Mutations in an antibody Fv directed at a sulfurtransferase

The target was a sulfurtransferase sequence from a Paracoccaceae bacterium: MGNASGFCVTEALPQEAWSELSSRQSACLVDVRTKEEWTFVGVPNLESLGKKVIFVEWQEYPRMSYNPSFVDRLMEEIGEQPVDDLYFICRSGVRSMEAAHVVSSHLSSLGKKIRCVNVAEGFEGTLNMEKHRGGHSGWKARNLAWYQY

The starting antibody Fv had these heavy and light chains: VH: EVQLQESGPSLVKPSQTLSLTCSVTGDTSRLLFFSWIRKFPGNKLEYMGYIDDDGDTYYHPSLKSRISITRDTSKNQHYLQLSSVTTEDTATYYCANLYRDYWGEGTLVTVSA VL: DIVLTQSPATLSVTPGDSVSLSCRASQSIIIFLHWYQQKSHESPRLLIKYAKFSVSGIPSRFSGSGSGTDFTLSINSVETEDFGMYFCQQSFSKPQTFGGGTKLEIK

Co-folded model of the target and the binder:
Amino acid sequence: MGNASGFCVTEALPQEAWSELSSRQSACLVDVRTKEEWTFVGVPNLESLGKKVIFVEWQEYPRMSYNPSFVDRLMEEIGEQPVDDLYFICRSGVRSMEAAHVVSSHLSSLGKKIRCVNVAEGFEGTLNMEKHRGGHSGWKARNLAWYQY
Amino acid sequence: EVQLQESGPSLVKPSQTLSLTCSVTGDTSRLLFFSWIRKFPGNKLEYMGYIDDDGDTYYHPSLKSRISITRDTSKNQHYLQLSSVTTEDTATYYCANLYRDYWGEGTLVTVSA
Amino acid sequence: DIVLTQSPATLSVTPGDSVSLSCRASQSIIIFLHWYQQKSHESPRLLIKYAKFSVSGIPSRFSGSGSGTDFTLSINSVETEDFGMYFCQQSFSKPQTFGGGTKLEIK
Repeated sequence: MGNASGFCVTEALPQEAWSELSSRQSACLVDVRTKEEWTFVGVPNLESLGKKVIFVEWQEYPRMSYNPSFVDRLMEEIGEQPVDDLYFICRSGVRSMEAAHVVSSHLSSLGKKIRCVNVAEGFEGTLNMEKHRGGHSGWKARNLAWYQY
Repeated sequence: EVQLQESGPSLVKPSQTLSLTCSVTGDTSRLLFFSWIRKFPGNKLEYMGYIDDDGDTYYHPSLKSRISITRDTSKNQHYLQLSSVTTEDTATYYCANLYRDYWGEGTLVTVSA
Repeated sequence: DIVLTQSPATLSVTPGDSVSLSCRASQSIIIFLHWYQQKSHESPRLLIKYAKFSVSGIPSRFSGSGSGTDFTLSINSVETEDFGMYFCQQSFSKPQTFGGGTKLEIK
């Protein structure tokens, strides 16, 4: 088991991610959405946990092209702080899963044993019948703290 | 547990439209898009396109003039239409969610006169 | 389109052998390369995701390596149930594409 070639990115529902961020000092949340999404949709709020969200774009608006600086920017934002777990969140879980795998691969190449976790459902989740997000899945629908500008 | 199942005719004549249905059962709440893939004789796989949870579609450029992917969320069904088929469209057709690794069983469609 | 070139096209081995299958991308796809197995009359099954990440339920004898343009699937001590087709697939750029496949067959 432990000697397989199995690097593993796991998943957590938003409530599970909140619980881990609350109970583990060295767990961090990384929001990989675009700056436009942070500005107009809102962002997770970890102030009650004494933590800040790390914001680094995985893809850049308007073409949604891969951000080639993503990994370097994330490492700069982490800096020297002790991190055991990185939780990745995007709109619905697709971009953050990709980002989690890339970061896990990079950290492994440096010999670091940091767990990368995708936040399933993301910040806004999926559309309902009226084409609205945030109502039945995601961080917002799970009533976790967030704010908008 | 999610299951996908293709259905539709196994024989289509040249110049007609191939129409297939993908029926989905189980918890679809995390299935953000559905794809159609086909396998030609000789074991070559081709990604045909997808429809996502916004209703937006993507089609392989070589098929763009002939393909339509649609969905009916109330029935948990997705549909493939491929117009003006030729014998080169003979293949096993799969519906799939590649993100979660769910595949239908596949359905062989033969195009012949 | 990103072209994935798999080699060899056919690999004939005896059960117990260890083998490596190659997939080369026409441009960098970072680690967005996935490996599938397809046995006769079955649907494809994901073996390795993102070049080297394990998939639940897949035997540990399957492993992957590589990044950028050159990727390898390794099977340590091939078993009789491993014979069949192997495909690589990239998810970096649309359209997503598959390699031409490698047939793993008994010698």

The site centred on a target helix bearing Val94, Met97, Glu98, His101, Val102 and Ser105. The light chain covered much of this helix and reached target Phe7 and Tyr66. The heavy chain met the Val94 end and formed salt bridges, from its Arg100 to target Glu11 and from its Asp53 and Asp54 to target Arg133, with Asp54 also engaging Arg91.

All the structures and binding effects here were computed, and none was measured. Residues are numbered sequentially along each chain, and each design was compared with the best so far, called the template.

1. The first design had tyrosine in place of light-chain Phe32 and serine in place of light-chain Phe53. Phe32 had rested against target Trp58, Glu98 and Val102, while Phe53 had spanned target Phe7, Cys8, Val9, His101, Ser104 and Ser105. It scored far below the template, and no reliable complex emerged. Serine leaves most of a ring's space empty, which may have mattered, though the tyrosine could share the blame.

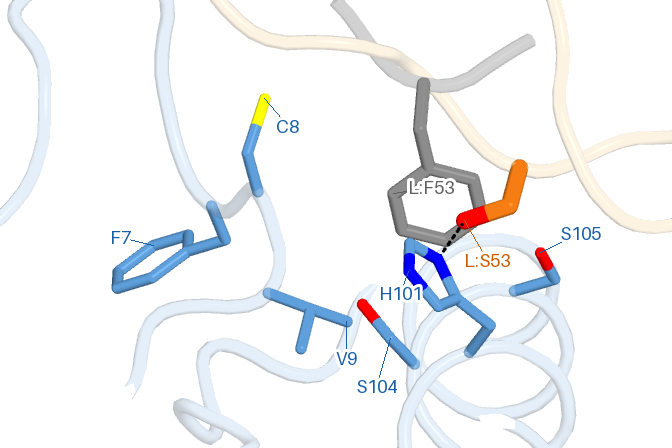
Serine in place of light-chain Phe53 near target Phe7, His101 and Ser105, with the old side chain gray, the new one orange and target residues blue. Dashes in these pictures mark polar contacts in a single prediction; the text goes by what most predictions agree on, which may be fewer bonds.

2. Next came tyrosine in place of heavy-chain Arg100, the partner of target Glu11, and histidine in place of light-chain Tyr50, which lay against target Glu98 and His101. This design ranked far lower, with its position on the target uncertain. Losing the charge pair and shrinking the ring on the helix were both plausible causes.

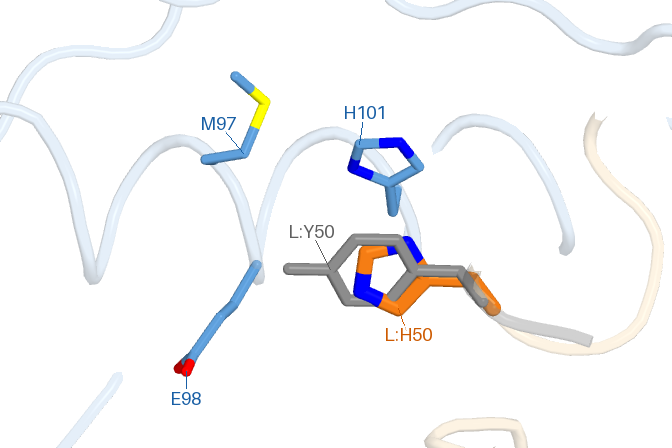
Histidine in place of light-chain Tyr50, overlaid on the template's pose, with target Met97, Glu98 and His101.

3. Tyrosine in place of heavy-chain Arg100 was then combined with serine in place of heavy-chain Tyr99. Besides the arginine's salt bridge, this concerned Tyr99's hydrogen bond to the backbone of target Gly93 and its contact with Val94 and Met97. The pair was predicted to weaken binding greatly and gave no trustworthy pose. Altering neighbouring CDR-H3 residues together may have left that loop too little grip.

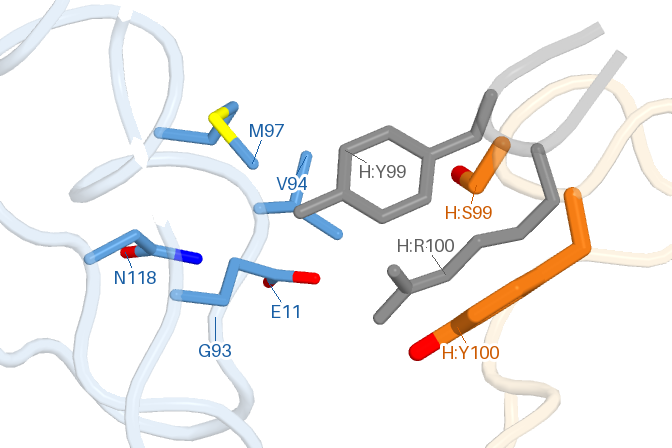
Serine and tyrosine in place of heavy-chain Tyr99 and Arg100, with target Glu11, Gly93, Val94 and Met97.

4. This design put phenylalanine in place of both heavy-chain Tyr99 and light-chain Tyr50, and glutamate in place of light-chain Phe32. The tyrosines had lain by target Gly93 and His101 respectively, and Phe32 by Trp58, Glu98 and Val102. Its score fell far below the template's, without a dependable model of the complex. The glutamate might have repelled target Glu98, but both tyrosine hydroxyls had also gone.

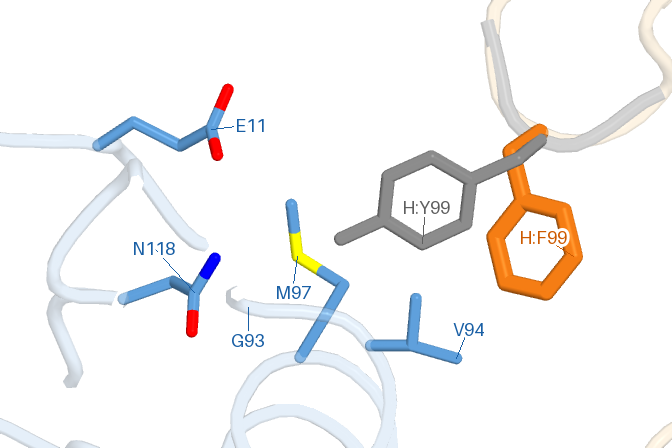
Phenylalanine in place of heavy-chain Tyr99, overlaid on the template's pose, with target Gly93, Val94 and Met97.

5. Isoleucine in place of heavy-chain Tyr99, which met target Gly93, Val94 and Met97, came with tyrosine in place of light-chain Ile30, which met target Tyr66. The design ranked lower. Ile99 retained only Val94, and Tyr30 merely grazed Tyr66. Thinner contact at either spot could have explained the decline, and the bigger side chain at position 30 brought no extra packing.

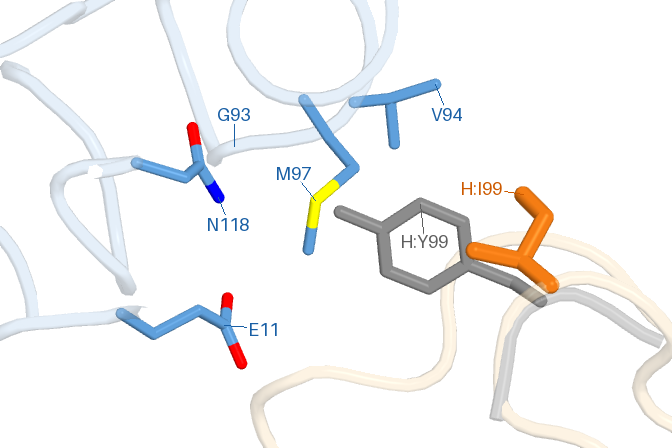
Isoleucine in place of heavy-chain Tyr99, with target Gly93, Val94 and Met97.

6. Here isoleucine stood in place of heavy-chain Tyr99, threonine in place of heavy-chain Arg100, and serine in place of light-chain Tyr50. The originals had reached target Gly93 to Met97, Glu11, and Glu98 and His101, respectively. Binding was predicted to weaken sharply, and the Fv could not be placed with confidence. All the replacements were smaller, so they probably stripped surface from the middle of the interface as well as removing the salt bridge.

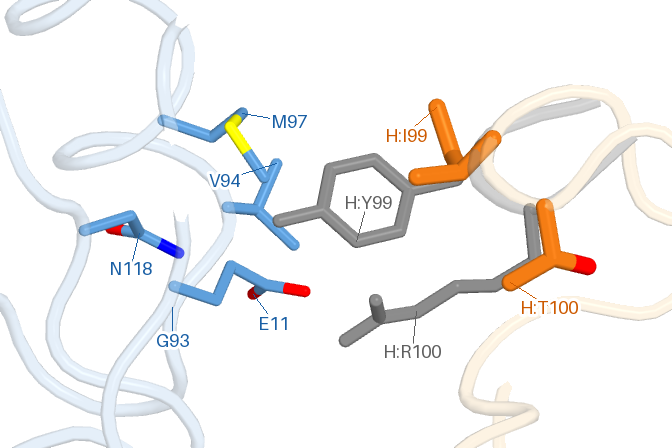
Isoleucine and threonine in place of heavy-chain Tyr99 and Arg100, overlaid on the template's pose, with target Glu11, Gly93 and Val94.

7. The mutations were lysine in place of heavy-chain Arg30, glutamate in place of light-chain Ile30, and histidine in place of light-chain Phe53. Arg30 had brushed target Glu11, Leu13 and Ala120, Ile30 had met Tyr66, and Phe53 had bridged the Phe7 segment and the helix. The result scored below the template. Lys30 stayed marginal and Glu30 made no lasting contact. His53 touched Ser105 and hydrogen-bonded to the His101 backbone but let go of Phe7 to Val9, suggesting that the new bond did not repay the lost packing.

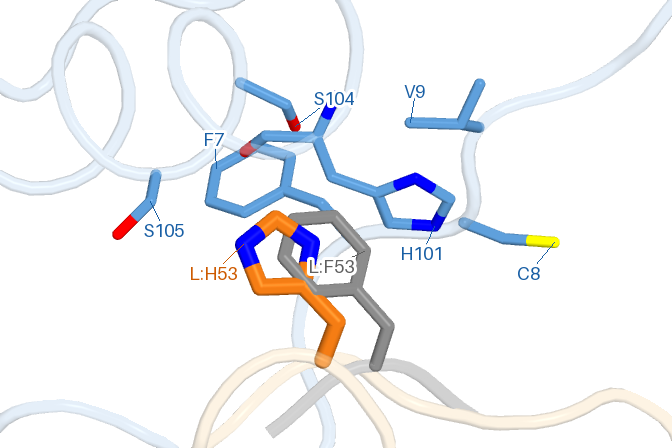
Histidine in place of light-chain Phe53, with target Phe7, Val9, His101 and Ser105.

8. Tryptophan in place of heavy-chain Arg30, at the fringe near target Ala120, accompanied tyrosine in place of light-chain Phe53, between target Phe7 and the helix. This combination ranked lower. Yet Trp30 settled against Leu13, Ala120 and Glu121, and Tyr53 kept most of its packing while hydrogen-bonding to Ser104 and the Ser105 backbone. The contacts did not explain the drop.

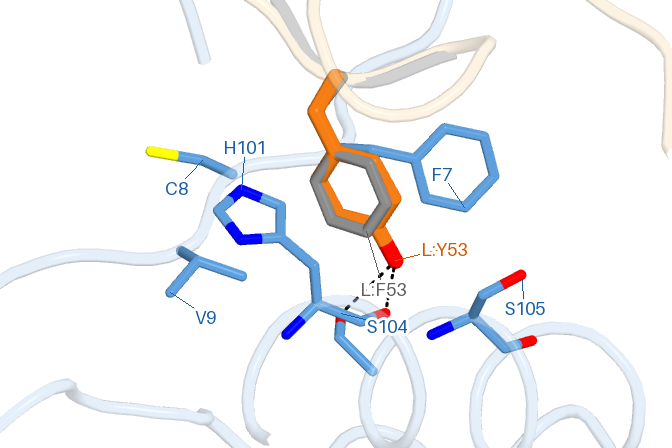
Tyrosine in place of light-chain Phe53, with target Phe7, His101, Ser104 and Ser105.

9. This design had isoleucine in place of heavy-chain Ser29, proline in place of heavy-chain Leu32, and serine in place of light-chain Lys52. Ser29 had skimmed target Thr126, Leu32 had touched Ser92 and Val94, and Lys52 had lain against Phe7 and hydrogen-bonded to Ser105. It scored above the template and replaced it. Ile29 reached target His136, Pro32 stayed by Val94, and Ser52 only brushed Gly2 and Asn3. New nonpolar contact or a stiffer CDR-H1 may have helped, but no mutation was tested alone.

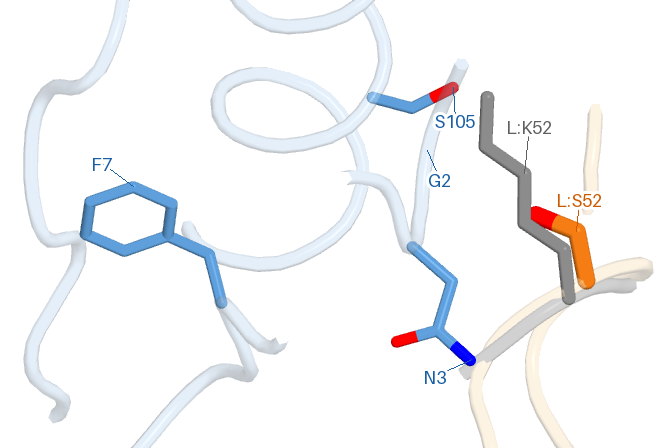
Serine in place of light-chain Lys52, with target Gly2, Asn3, Phe7 and Ser105.

10. Leucine went in place of heavy-chain Arg30, which now had no consistent partner, and in place of light-chain Phe32, which touched target Trp58, Glu98 and Val102. The pair was predicted to strengthen binding and became the template. Leu30 lay against target Glu121, and Leu32 kept only Glu98. Heavy-chain Ile29 also gained contact with Ser137, and Tyr99 with Gly93, so the smaller side chains may have let the Fv seat more closely.

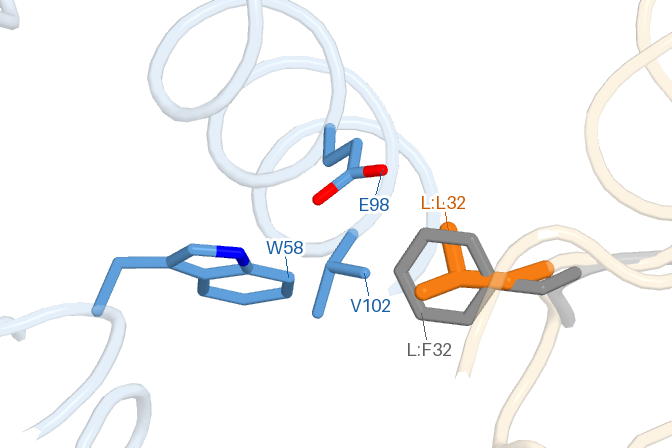
Leucine in place of light-chain Phe32, with target Trp58, Glu98 and Val102.

11. The heavy chain received isoleucine in place of Phe33, threonine in place of Asp56, and asparagine in place of Tyr99. Phe33 had touched target Val94, Asp56 nothing consistently, and Tyr99 Gly93, Val94 and Met97. The design scored about level with the template, which was kept. Ile33 grazed Val94, Thr56 remained unengaged, and Asn99 held only Val94. A new hydrogen bond from heavy-chain Asp53 to the backbone of target Leu127 perhaps compensated, and Tyr99 was evidently replaceable in this setting.

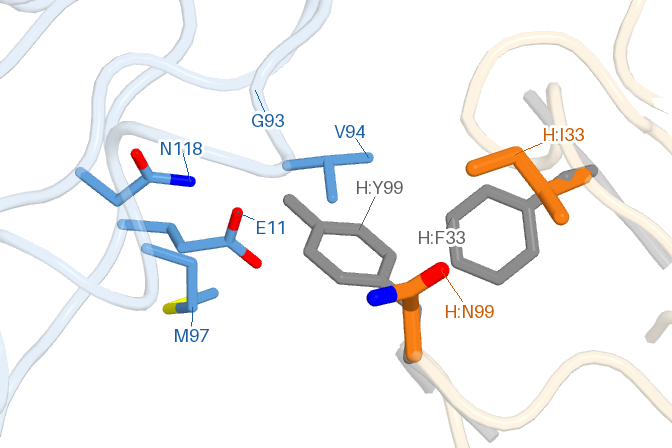
Asparagine and isoleucine in place of heavy-chain Tyr99 and Phe33, with target Gly93, Val94 and Met97.

12. Again on the heavy chain, leucine came in place of Pro32, isoleucine in place of Phe33, and serine in place of Asp56. Pro32 was by now only skimming target Ser92, Val94 and Thr126, Phe33 met Val94, and Asp56 had no partner. The ranking was essentially unchanged, so the template stayed. Leu32 pressed against Ser92 and Thr126, Ile33 and Ser56 made no regular contact, and heavy-chain Asp54 lost its salt bridges to Arg91 and Arg133. Gains and losses may have cancelled.

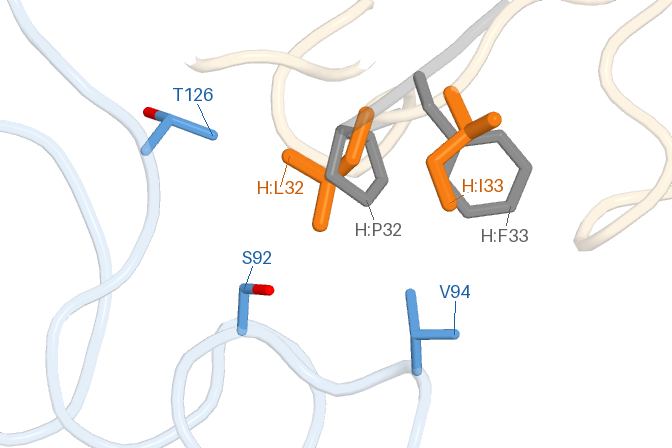
Leucine and isoleucine in place of heavy-chain Pro32 and Phe33, with target Ser92, Val94 and Thr126.

13. Methionine in place of heavy-chain Phe33, beside target Val94, was paired with arginine in place of light-chain Ser91, in faint contact with target Glu98. Predicted binding hardly moved, and neither mutation was carried forward. Met33 touched Val94 only lightly, and Arg91 formed no salt bridge with Glu98. Placing an opposite charge nearby was apparently not enough.

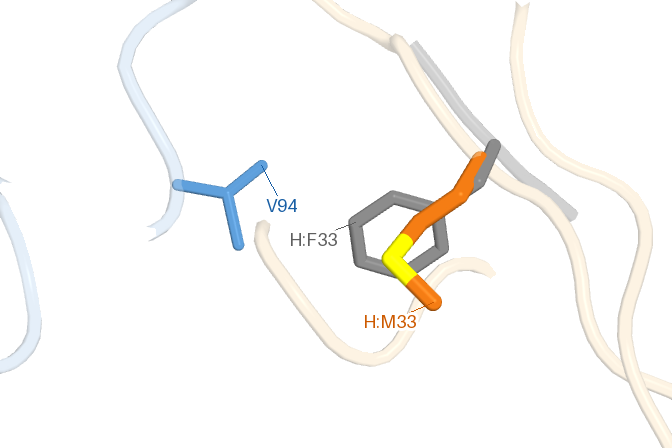
Methionine in place of heavy-chain Phe33, with target Val94.

14. This design put lysine in place of heavy-chain Arg100, paired with target Glu11, and asparagine in place of light-chain Leu32, against target Glu98. It ranked lower than the template. Lys100 preserved the salt bridge, but Asn32 only skimmed Glu98 and Val102, and heavy-chain Ile29 and Leu30 lost Ser137 and Glu121. Either mutation could have shifted the Fv enough to loosen that distant edge.

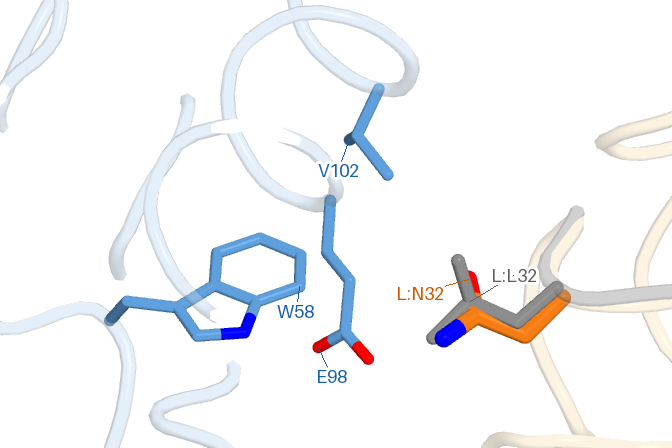
Asparagine in place of light-chain Leu32, with target Trp58, Glu98 and Val102.

15. Arginine in place of heavy-chain Leu30 came with tryptophan in place of light-chain Phe53 and tyrosine in place of light-chain Phe92. The old residues had touched, in turn, target Glu121; Asn3, His101, Ser104 and Ser105; and Tyr66. The design scored far below the template. Arg30 met Ala120 and Glu121 without a salt bridge, Trp53 exchanged Asn3 and Ser105 for Phe7 and Cys8, and Tyr92 stayed on Tyr66. These modest shifts left the size of the fall unexplained.

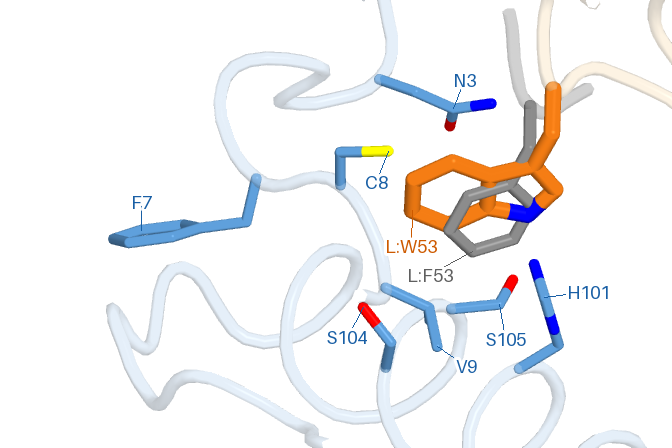
Tryptophan in place of light-chain Phe53, with target Asn3, Phe7, His101 and Ser105.

Design 10 was the best overall, ranking far higher than the start, with a confidently predicted interface. It carried heavy-chain Ile29, Leu30 and Pro32 and light-chain Leu32 and Ser52: VH: EVQLQESGPSLVKPSQTLSLTCSVTGDTILLPFFSWIRKFPGNKLEYMGYIDDDGDTYYHPSLKSRISITRDTSKNQHYLQLSSVTTEDTATYYCANLYRDYWGEGTLVTVSA VL: DIVLTQSPATLSVTPGDSVSLSCRASQSIIILLHWYQQKSHESPRLLIKYASFSVSGIPSRFSGSGSGTDFTLSINSVETEDFGMYFCQQSFSKPQTFGGGTKLEIK

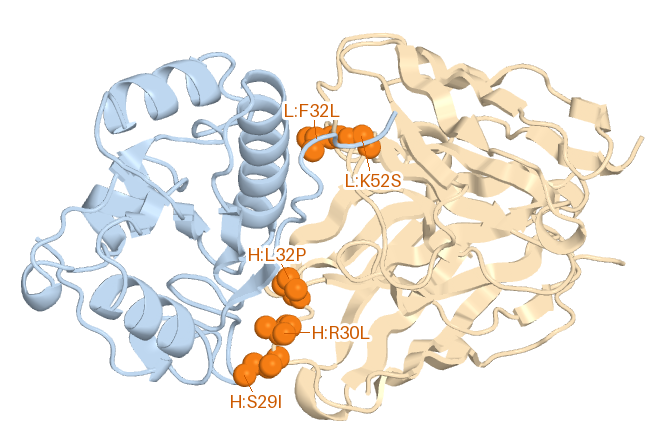
The whole final complex, with the target pale blue, the binder pale orange and side chains that differ from the start as orange spheres.

Because mutations always came in groups, the lessons are inferences. Along the target helix, the predictions favored light-chain Phe53 against His101, Ser104 and Ser105, light-chain Tyr50 against Glu98 and His101, and a medium-sized nonpolar residue at light-chain 32. They favored heavy-chain Arg100 opposite Glu11, and aliphatic residues at heavy-chain 29 and 30, facing His136, Ser137 and Glu121, and at light-chain 30, facing Tyr66. Heavy-chain Asp53 and Asp54 complemented the target's arginines, although Asp54's bridges could be lost without a net penalty. Heavy-chain Tyr99 suited Gly93, Val94 and Met97 but tolerated asparagine in one combination, and heavy-chain 32, 33 and 56 looked permissive.

The predictions argued against replacing light-chain Phe53 or Tyr50, even with another ring, against giving up heavy-chain Arg100, above all for an uncharged residue, and against polar or acidic side chains at light-chain 30 and 32.